# Sequence changes in a nanobody against a bacterial DUF2283 protein

The target is a bacterial DUF2283 domain-containing protein.

Target sequence: MRIEYDPEANALYIRFRDTKPADNIDIQDGLTVDLDDQKRLIGIEILDLSHRLPPDTLATITLQNLLTSTS

Starting nanobody (VHH), numbered sequentially along the chain: QVQLVESGGGLVRPGGSLRLSCAASGSSISDYYMGWYRQAPGKQRELVARITDLGRTHYADSVKGRFTISRDNAKNAVYLQMNSLKPEDTAVYYCNALDVENYSLSYWGQGTQVTVSS

Predicted starting complex, target first:
């Protein structure tokens, strides 16, 4: 999973697969889901990020409930 | 790489219309999400409209119903039709291309001035 942030475009992309989209689906205004030709999730696009999140929110990513093989 | 050149800006009265063009070269825009942004003096650059590689559109609330983004992949160009222009639309308008396979790779034009004078 890769988080791709473009501050100049004020946009965020969360990528689950490295392939070209076959379909784009708007979940809501400014929130788009990209699917491949088998309808599998490629990624999620979030536009107008500064209107949705404070700018310093992206300075830190916290992963909770991280699964390990020795849990 | 892709190079982007905007045109079609100018001076227009409130209520008027302009059509901006963004000509692309170096690569086909068929692999890019395309957008129009604008920046007024003393303000941050803001998204105006975006169109995906497959033609889905998003608009800023301030321009919904007045502006229309379109793309013509055969001509390697993107357009912004601006109707019912207001003084608040005065800004430099920039064309933007985002690679569909790497969203952190973006390309920008030099901008075109739009002035709506009351």
């Amino acid at each position: 999973m890769r988080i791709e942030y473009d501050p100049e475009a004020n946009a965020l992309y969360i990528r689950f697969r490295d392939t070209k989209p076959a379909d784009n689906i708007d979940i809501q205004d400014g929130l788009t889901v990209d699917l491949d030709d088998q309808k599998r999730l490629i990624g999620i696009e979030i536009l107008d990020l500064s209107h949705r999140l404070p700018p310093d929110t992206l300075a830190t990513i916290t992963l909770q409930n991280l699964l390990t093989s020795t849990s | 790489q892709v190079q982007l050149v905007e045109s079609g800006g100018g001076l227009v009265r409130p209520g008027g219309s302009l059509r901006l063009s963004c000509a692309a070269s170096g690569s086909s825009i068929s692999d890019y999400y395309m957008g129009w942004y604008r920046q007024a003096p003393g303000k941050q650059r803001e998204l105006v409209a975006r169109i995906t590689d497959l033609g889905r559109t998003h608009y800023a609330d301030s321009v919904k119903g007045r502006f229309t983004i379109s793309r013509d992949n055969a001509k390697n160009a993107v357009y912004l039709q601006m109707n019912s222009l207001k003084p608040e639309d005065t800004a430099v308008y920039y064309c933007n291309a985002l690679d569909v396979e790497n969203y952190s790779l973006s390309y920008w034009g030099q901008g075109t001035q739009v002035t709506v004078s009351s």

All structures and binding outcomes below are computed predictions, and none is measured.

## 1. H58Y and Y103F

Binder H58, in CDR2, hydrogen-bonds to target D29, D48 and the G30 backbone. In CDR3, Y103 lies against target E4, Y13 and E45 and hydrogen-bonds to E45. With H58Y and Y103F, the variant ranks about level with the starting design, which remains the running best.

Both new rings stay against the target but lose the side-chain hydrogen bonds, while the binder's E101 backbone gains a bond to target R15. The lost bonds may contribute little, or the effects may cancel.

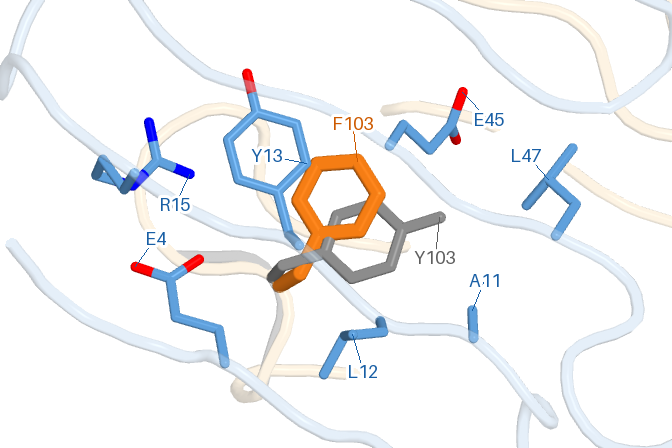
Y103F near target E4, Y13 and E45, with the old side chain gray, the new one orange and target residues blue. Dashes in these pictures mark polar contacts in a single prediction; only those that persist from model to model count as bonds in the text.

## 2. D53E and E101G

D53E lengthens a CDR2 acid that grazes target K20, P21 and N24, and E101G removes a CDR3 side chain in marginal contact with target R2, R15 and K20. Predicted binding is essentially unchanged, and neither change is kept.

Binder E53 and L54 settle against target P21, G101 stays peripheral, and binder Y33 loses its hydrogen bond to target N24. Small gains and losses plausibly balance.

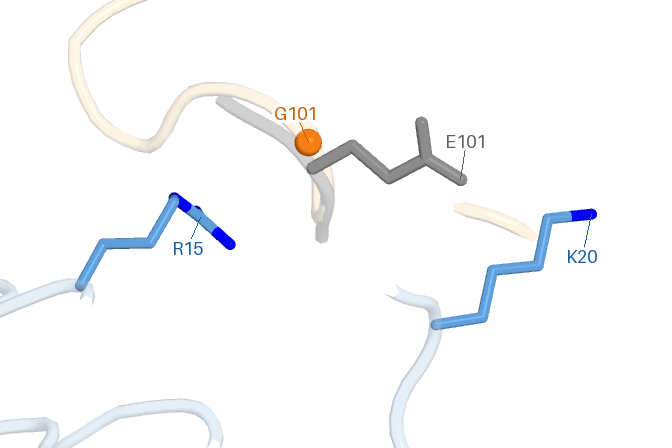
E101G beside target R15 and K20.

## 3. S30P, D53S and N102D

These changes affect three lightly engaged binder residues: S30 in CDR1 brushes target K20, D53 skirts target K20, P21 and N24, and N102 in CDR3 lies near target E4 and R15. The variant ranks higher and becomes the running best.

The new residues' contacts do not explain this: P30 has no stable partner, S53 only grazes target P21, and D102 brings a negative charge near target E4. The benefit may be indirect, since binder Y33 and L54 now rest on target P21, and binder R56 on target D26.

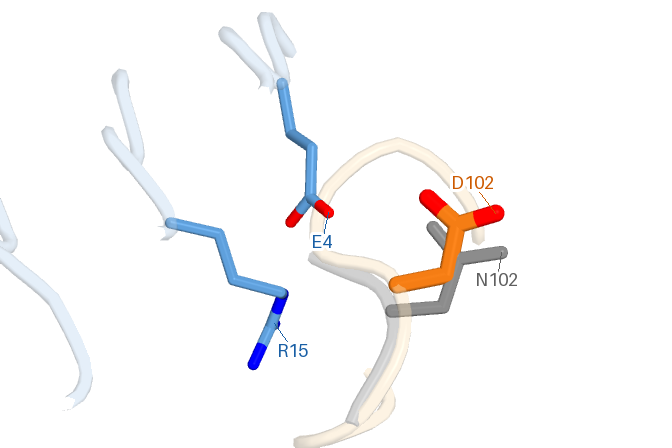
N102D with target E4 and R15.

## 4. Y33R and L105V

Binder Y33, in CDR1, touches target P21 and E45 and hydrogen-bonds to N24 and D34, whereas L105 in CDR3 makes no lasting contact. The modelled interaction gets stronger with Y33R and L105V, and both are carried forward.

R33 forms a salt bridge with target E45, which loses its hydrogen bond to binder Y103, and binder R50 gains a bond to target T32. V105 still has no partner. A positive charge at this acidic patch is the likelier cause, although the two changes are not tested apart.

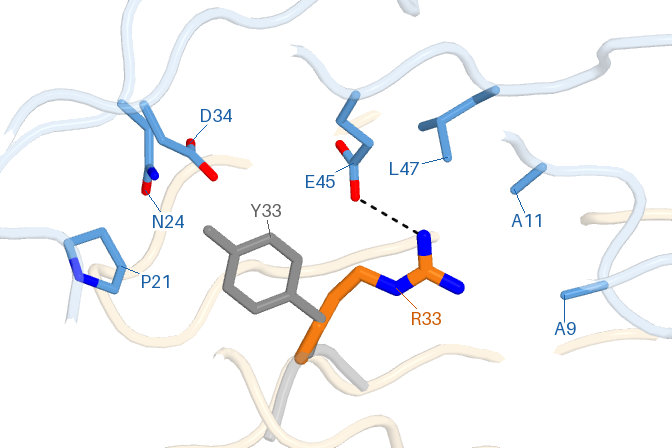
Y33R among target P21, N24, D34 and E45.

## 5. R33V and E101Q

R33V replaces the arginine paired with target E45, and E101Q neutralizes a glutamate resting on target K20. Together they are predicted to impair binding severely, so variant 4 remains the running best.

V33 hardly reaches target E45. Q101 lies along target T19 and K20 and bonds to R15 through its backbone. These additions apparently cannot make up for the missing salt bridge.

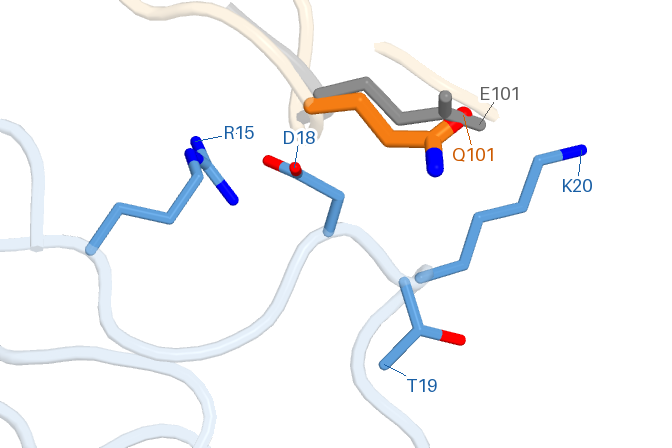
E101Q near target R15, D18, T19 and K20.

## 6. R50Y, L54R and S106G

In CDR2, binder R50 pairs with target E45, bonds to T32 and touches target L47, while binder L54 covers the target stretch from P21 to N24. S106 in CDR3 hydrogen-bonds to target D6. The variant carrying R50Y, L54R and S106G ranks far lower and is discarded.

It has no reliably predicted binding position, so new contacts cannot be assigned. Losing a salt bridge, a hydrophobic contact and a hydrogen bond at once could account for the decline.

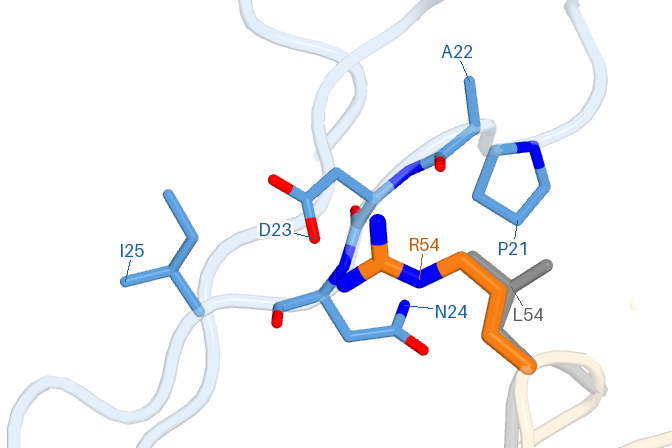
L54R near target P21 to I25, with the variant superimposed on the earlier design's pose.

## 7. L54D and R56N

Binder L54 spans target P21 to N24, and nearby R56 bonds to the target's N24 backbone and forms a salt bridge with D26. L54D and R56N make the modelled interaction much weaker and are not retained.

Both new residues hydrogen-bond to target N24, but the D26 bridge and most of the leucine's packing disappear. D54 also sits close to target D23. Reduced coverage and repulsion between acids probably outweigh the new bonds.

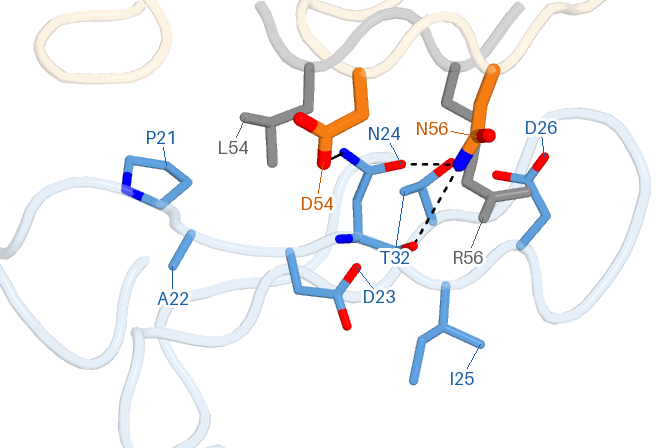
L54D and R56N along target D23, N24 and D26.

## 8. R50K and R56K

Two binder arginines become lysines: R50, which engages target T32, E45 and L47, and R56, which engages target N24 and D26. The pair is expected to hurt binding greatly, leaving variant 4 in place.

K50 keeps the same kinds of contact as the arginine. K56 holds target N24 but loses D26, and binder L54 slips off N24. Charge alone therefore seems insufficient, and arginine's broad guanidinium group may matter at one or both positions.

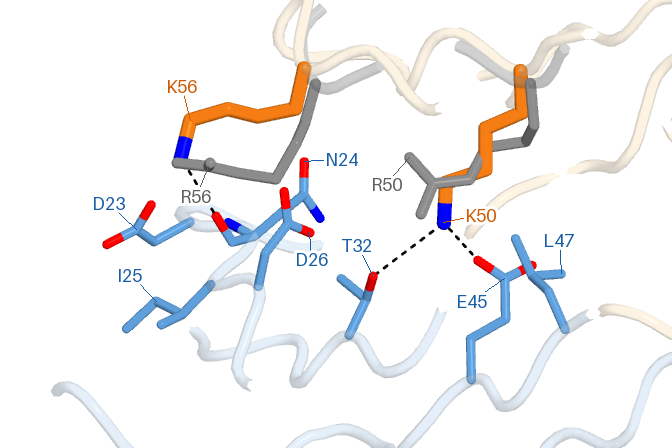
R50K and R56K with target N24, D26, T32 and E45.

## 9. S53E and E101M

Binder S53 only skims target P21, and binder E101 leans on target K20. S53E with E101M is predicted to improve binding, giving a new running best.

E53 rests on target P21 and hydrogen-bonds to N24, a bond it lacks in variant 2. M101 extends along the target's D18–K20 loop and makes a backbone bond to R15. Binder L98 also comes against target D6 and A9. Fuller coverage may underlie the gain, though neither change can be credited alone.

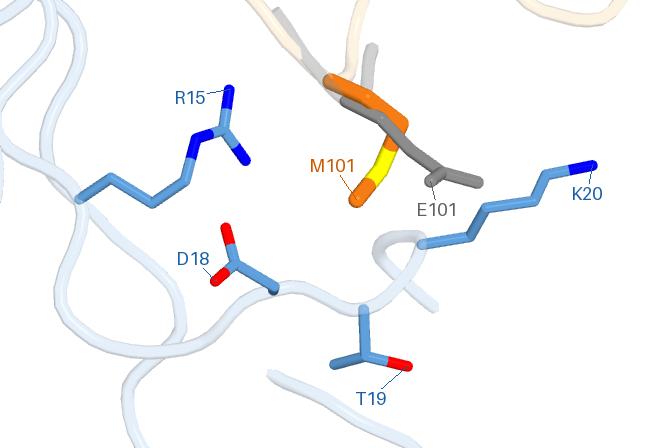
E101M beside target R15, D18, T19 and K20.

## 10. R33Y and L98G

Binder R33 now bridges both target D34 and E45, and L98 in CDR3 touches target D6 and A9. With R33Y and L98G the design ranks far lower, and variant 9 stays the running best.

Neither new residue holds a steady contact, and binder R50 loses its bond to target T32. The loss of two salt bridges is a likely cause, and glycine may also loosen CDR3.

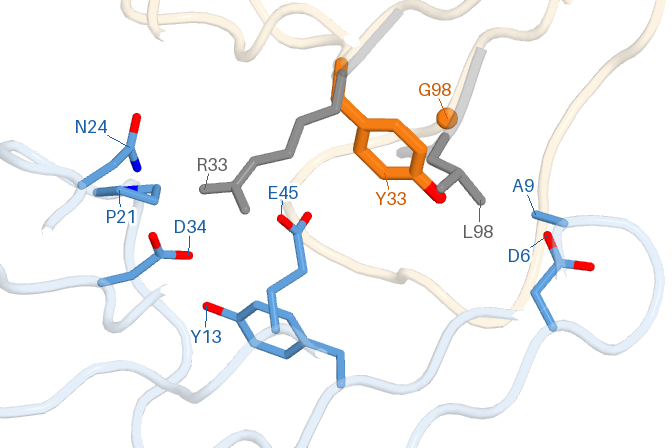
R33Y and L98G with target D6, A9, D34 and E45.

## 11. L54S and R56K

L54S shortens the binder side chain covering target P21 to N24, and R56K alters the one lying on target N24 and D26. The modelled interaction weakens sharply, and both changes are dropped.

S54 offers only a hydrogen bond to target N24, while K56 loses both D26 and the bond to the N24 backbone. As in variant 7, a small polar residue seems a poor substitute for leucine, but both variants also remove R56.

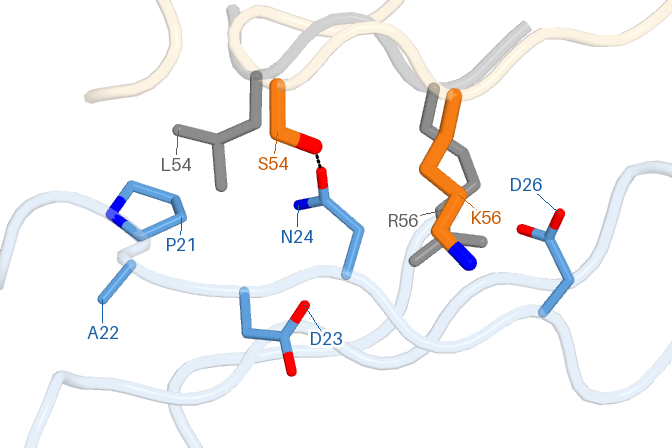
L54S and R56K near target P21, D23, N24 and D26.

## 12. L98K and Y103F

Binder L98 sits against target D6 and A9, while binder Y103 touches target Y13 and hydrogen-bonds to E45. L98K and Y103F are together expected to help, and this variant takes over as the running best.

K98 forms a salt bridge with target D6. F103 gives up target E45 but keeps Y13 and its backbone bond to E4. Because Y103F is also part of the neutral variant 1, the new charge pair is the more plausible source of the gain.

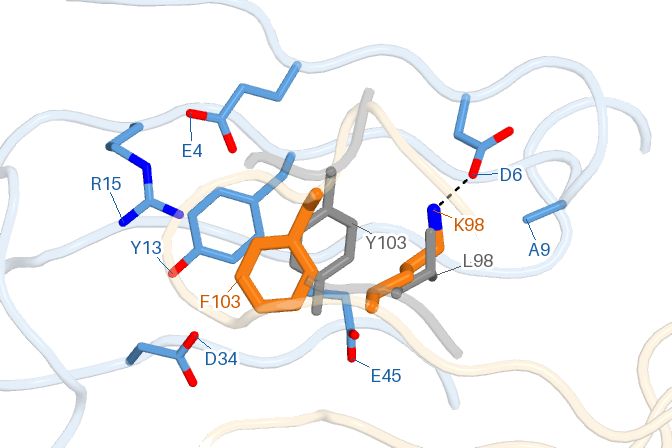
L98K and Y103F among target E4, D6, Y13 and E45.

## 13. R50Q and T52P

R50Q removes the charge from the binder residue contacting target T32, E45 and L47. T52P replaces a CDR2 threonine that touches and hydrogen-bonds to target N24. Predicted binding is heavily impaired, so variant 12 is retained.

Q50 makes a hydrogen bond to target E45 in place of the salt bridge and loses T32, and P52 scarcely meets target N24. Both losses may matter, and proline could also distort the loop.

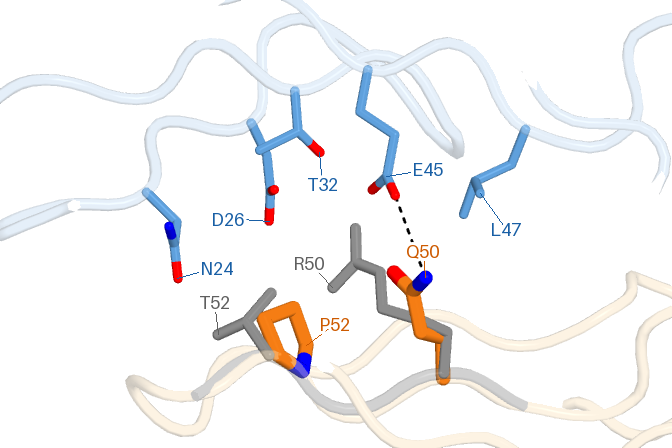
R50Q and T52P with target N24, T32, E45 and L47.

## 14. R33Y and S106Y

Tyrosine replaces both binder R33, the partner of target D34 and E45, and binder S106, which bonds to target D6 through its side chain and backbone. The variant ranks far below the running best and is set aside.

Y33 hydrogen-bonds to target N24 and D34 but cannot form salt bridges, and Y106 merely leans on target D6. Together with variants 5 and 10, this suggests that neutral residues cannot stand in for arginine at position 33.

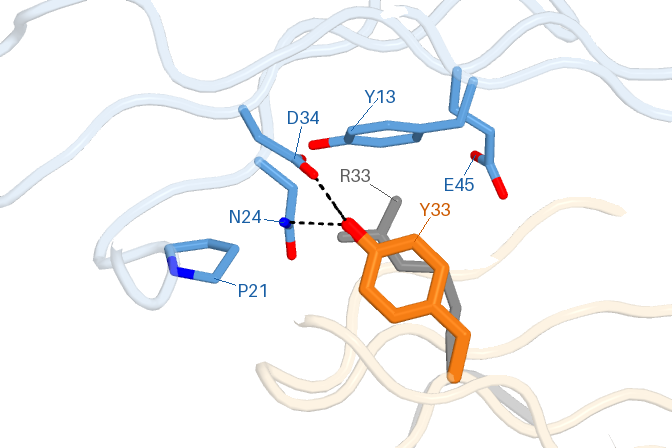
R33Y near target N24, D34 and E45.

## 15. E53D and F103Y

Binder E53 touches target P21 and bonds to N24, close to the like-charged D34, and binder F103 rests on target Y13. The modelled interaction gets weaker with E53D and F103Y, and neither is adopted.

The shorter D53 loses the N24 bond and most contact with P21. Y103 regains target E45 and packs more widely, yet binder K98 and S106 each lose some contact with target D6. The losses at P21, N24 and D6 may outweigh what tyrosine adds.

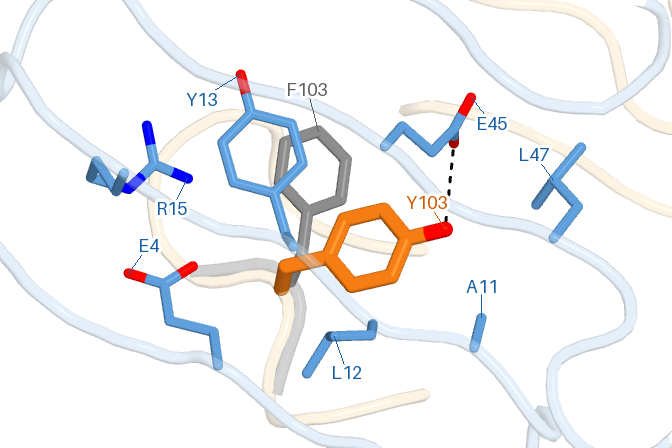
F103Y among target E4, A11, L12, Y13 and E45.

## 16. H58N and V100L

Binder H58 lies over target D29, G30 and L47, hydrogen-bonding to the first two. V100 in CDR3 touches target P21 and makes a backbone bond to R15. H58N and V100L leave predicted binding about the same, and the running best stands.

N58 retains only target L47, and L100 only the R15 bond. As in variant 1, the histidine's hydrogen bonds appear dispensable.

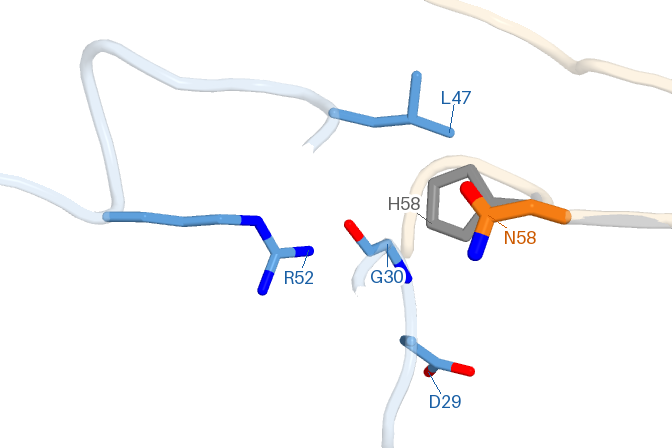
H58N beside target D29, G30, L47 and R52.

## The overall best design

Variant 12 is the overall best, ranking far above the start with a confidently predicted interface. It carries S30P, Y33R, D53E (by way of serine), L98K, E101M, N102D, Y103F and L105V.

Final sequence: QVQLVESGGGLVRPGGSLRLSCAASGSSIPDYRMGWYRQAPGKQRELVARITELGRTHYADSVKGRFTISRDNAKNAVYLQMNSLKPEDTAVYYCNAKDVMDFSVSYWGQGTQVTVSS

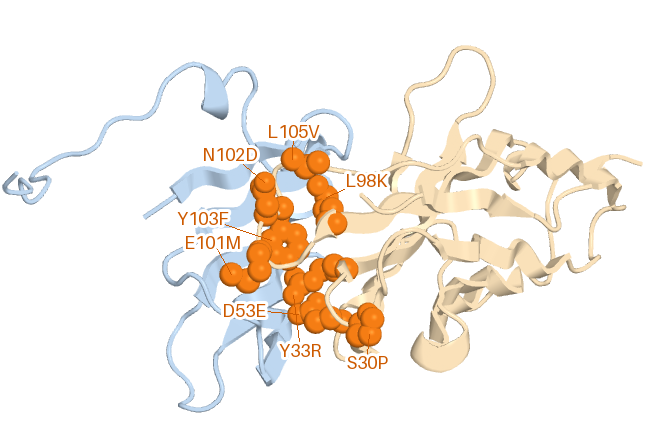
The whole final complex, with the target pale blue, the binder pale orange and side chains that differ from the start as orange spheres.

## What the target wants from a binder

The predictions favor positive side chains placed against the acids on the target's strands: binder R33 at target D34 and E45, R50 at target E45, R56 at target D26, and K98 at target D6. Every variant that removes one of these arginines ranks far lower, although changes always come in groups and individual roles remain inferred.

Around these charges, the models favor hydrophobic packing, with binder L54 over target P21 to N24, M101 along target D18 to K20, and an aromatic ring at 103 on target Y13. The best design also uses hydrogen bonds from binder T52 and E53 to target N24, and from the small S106 to target D6. Binder positions 58 and 100 appear more tolerant.

The predictions argue against neutralizing the arginines, exchanging R50 and R56 together for lysine, or putting a small polar or acidic residue at 54. Extra hydrogen bonds are not expected to repay the loss of the main salt bridges.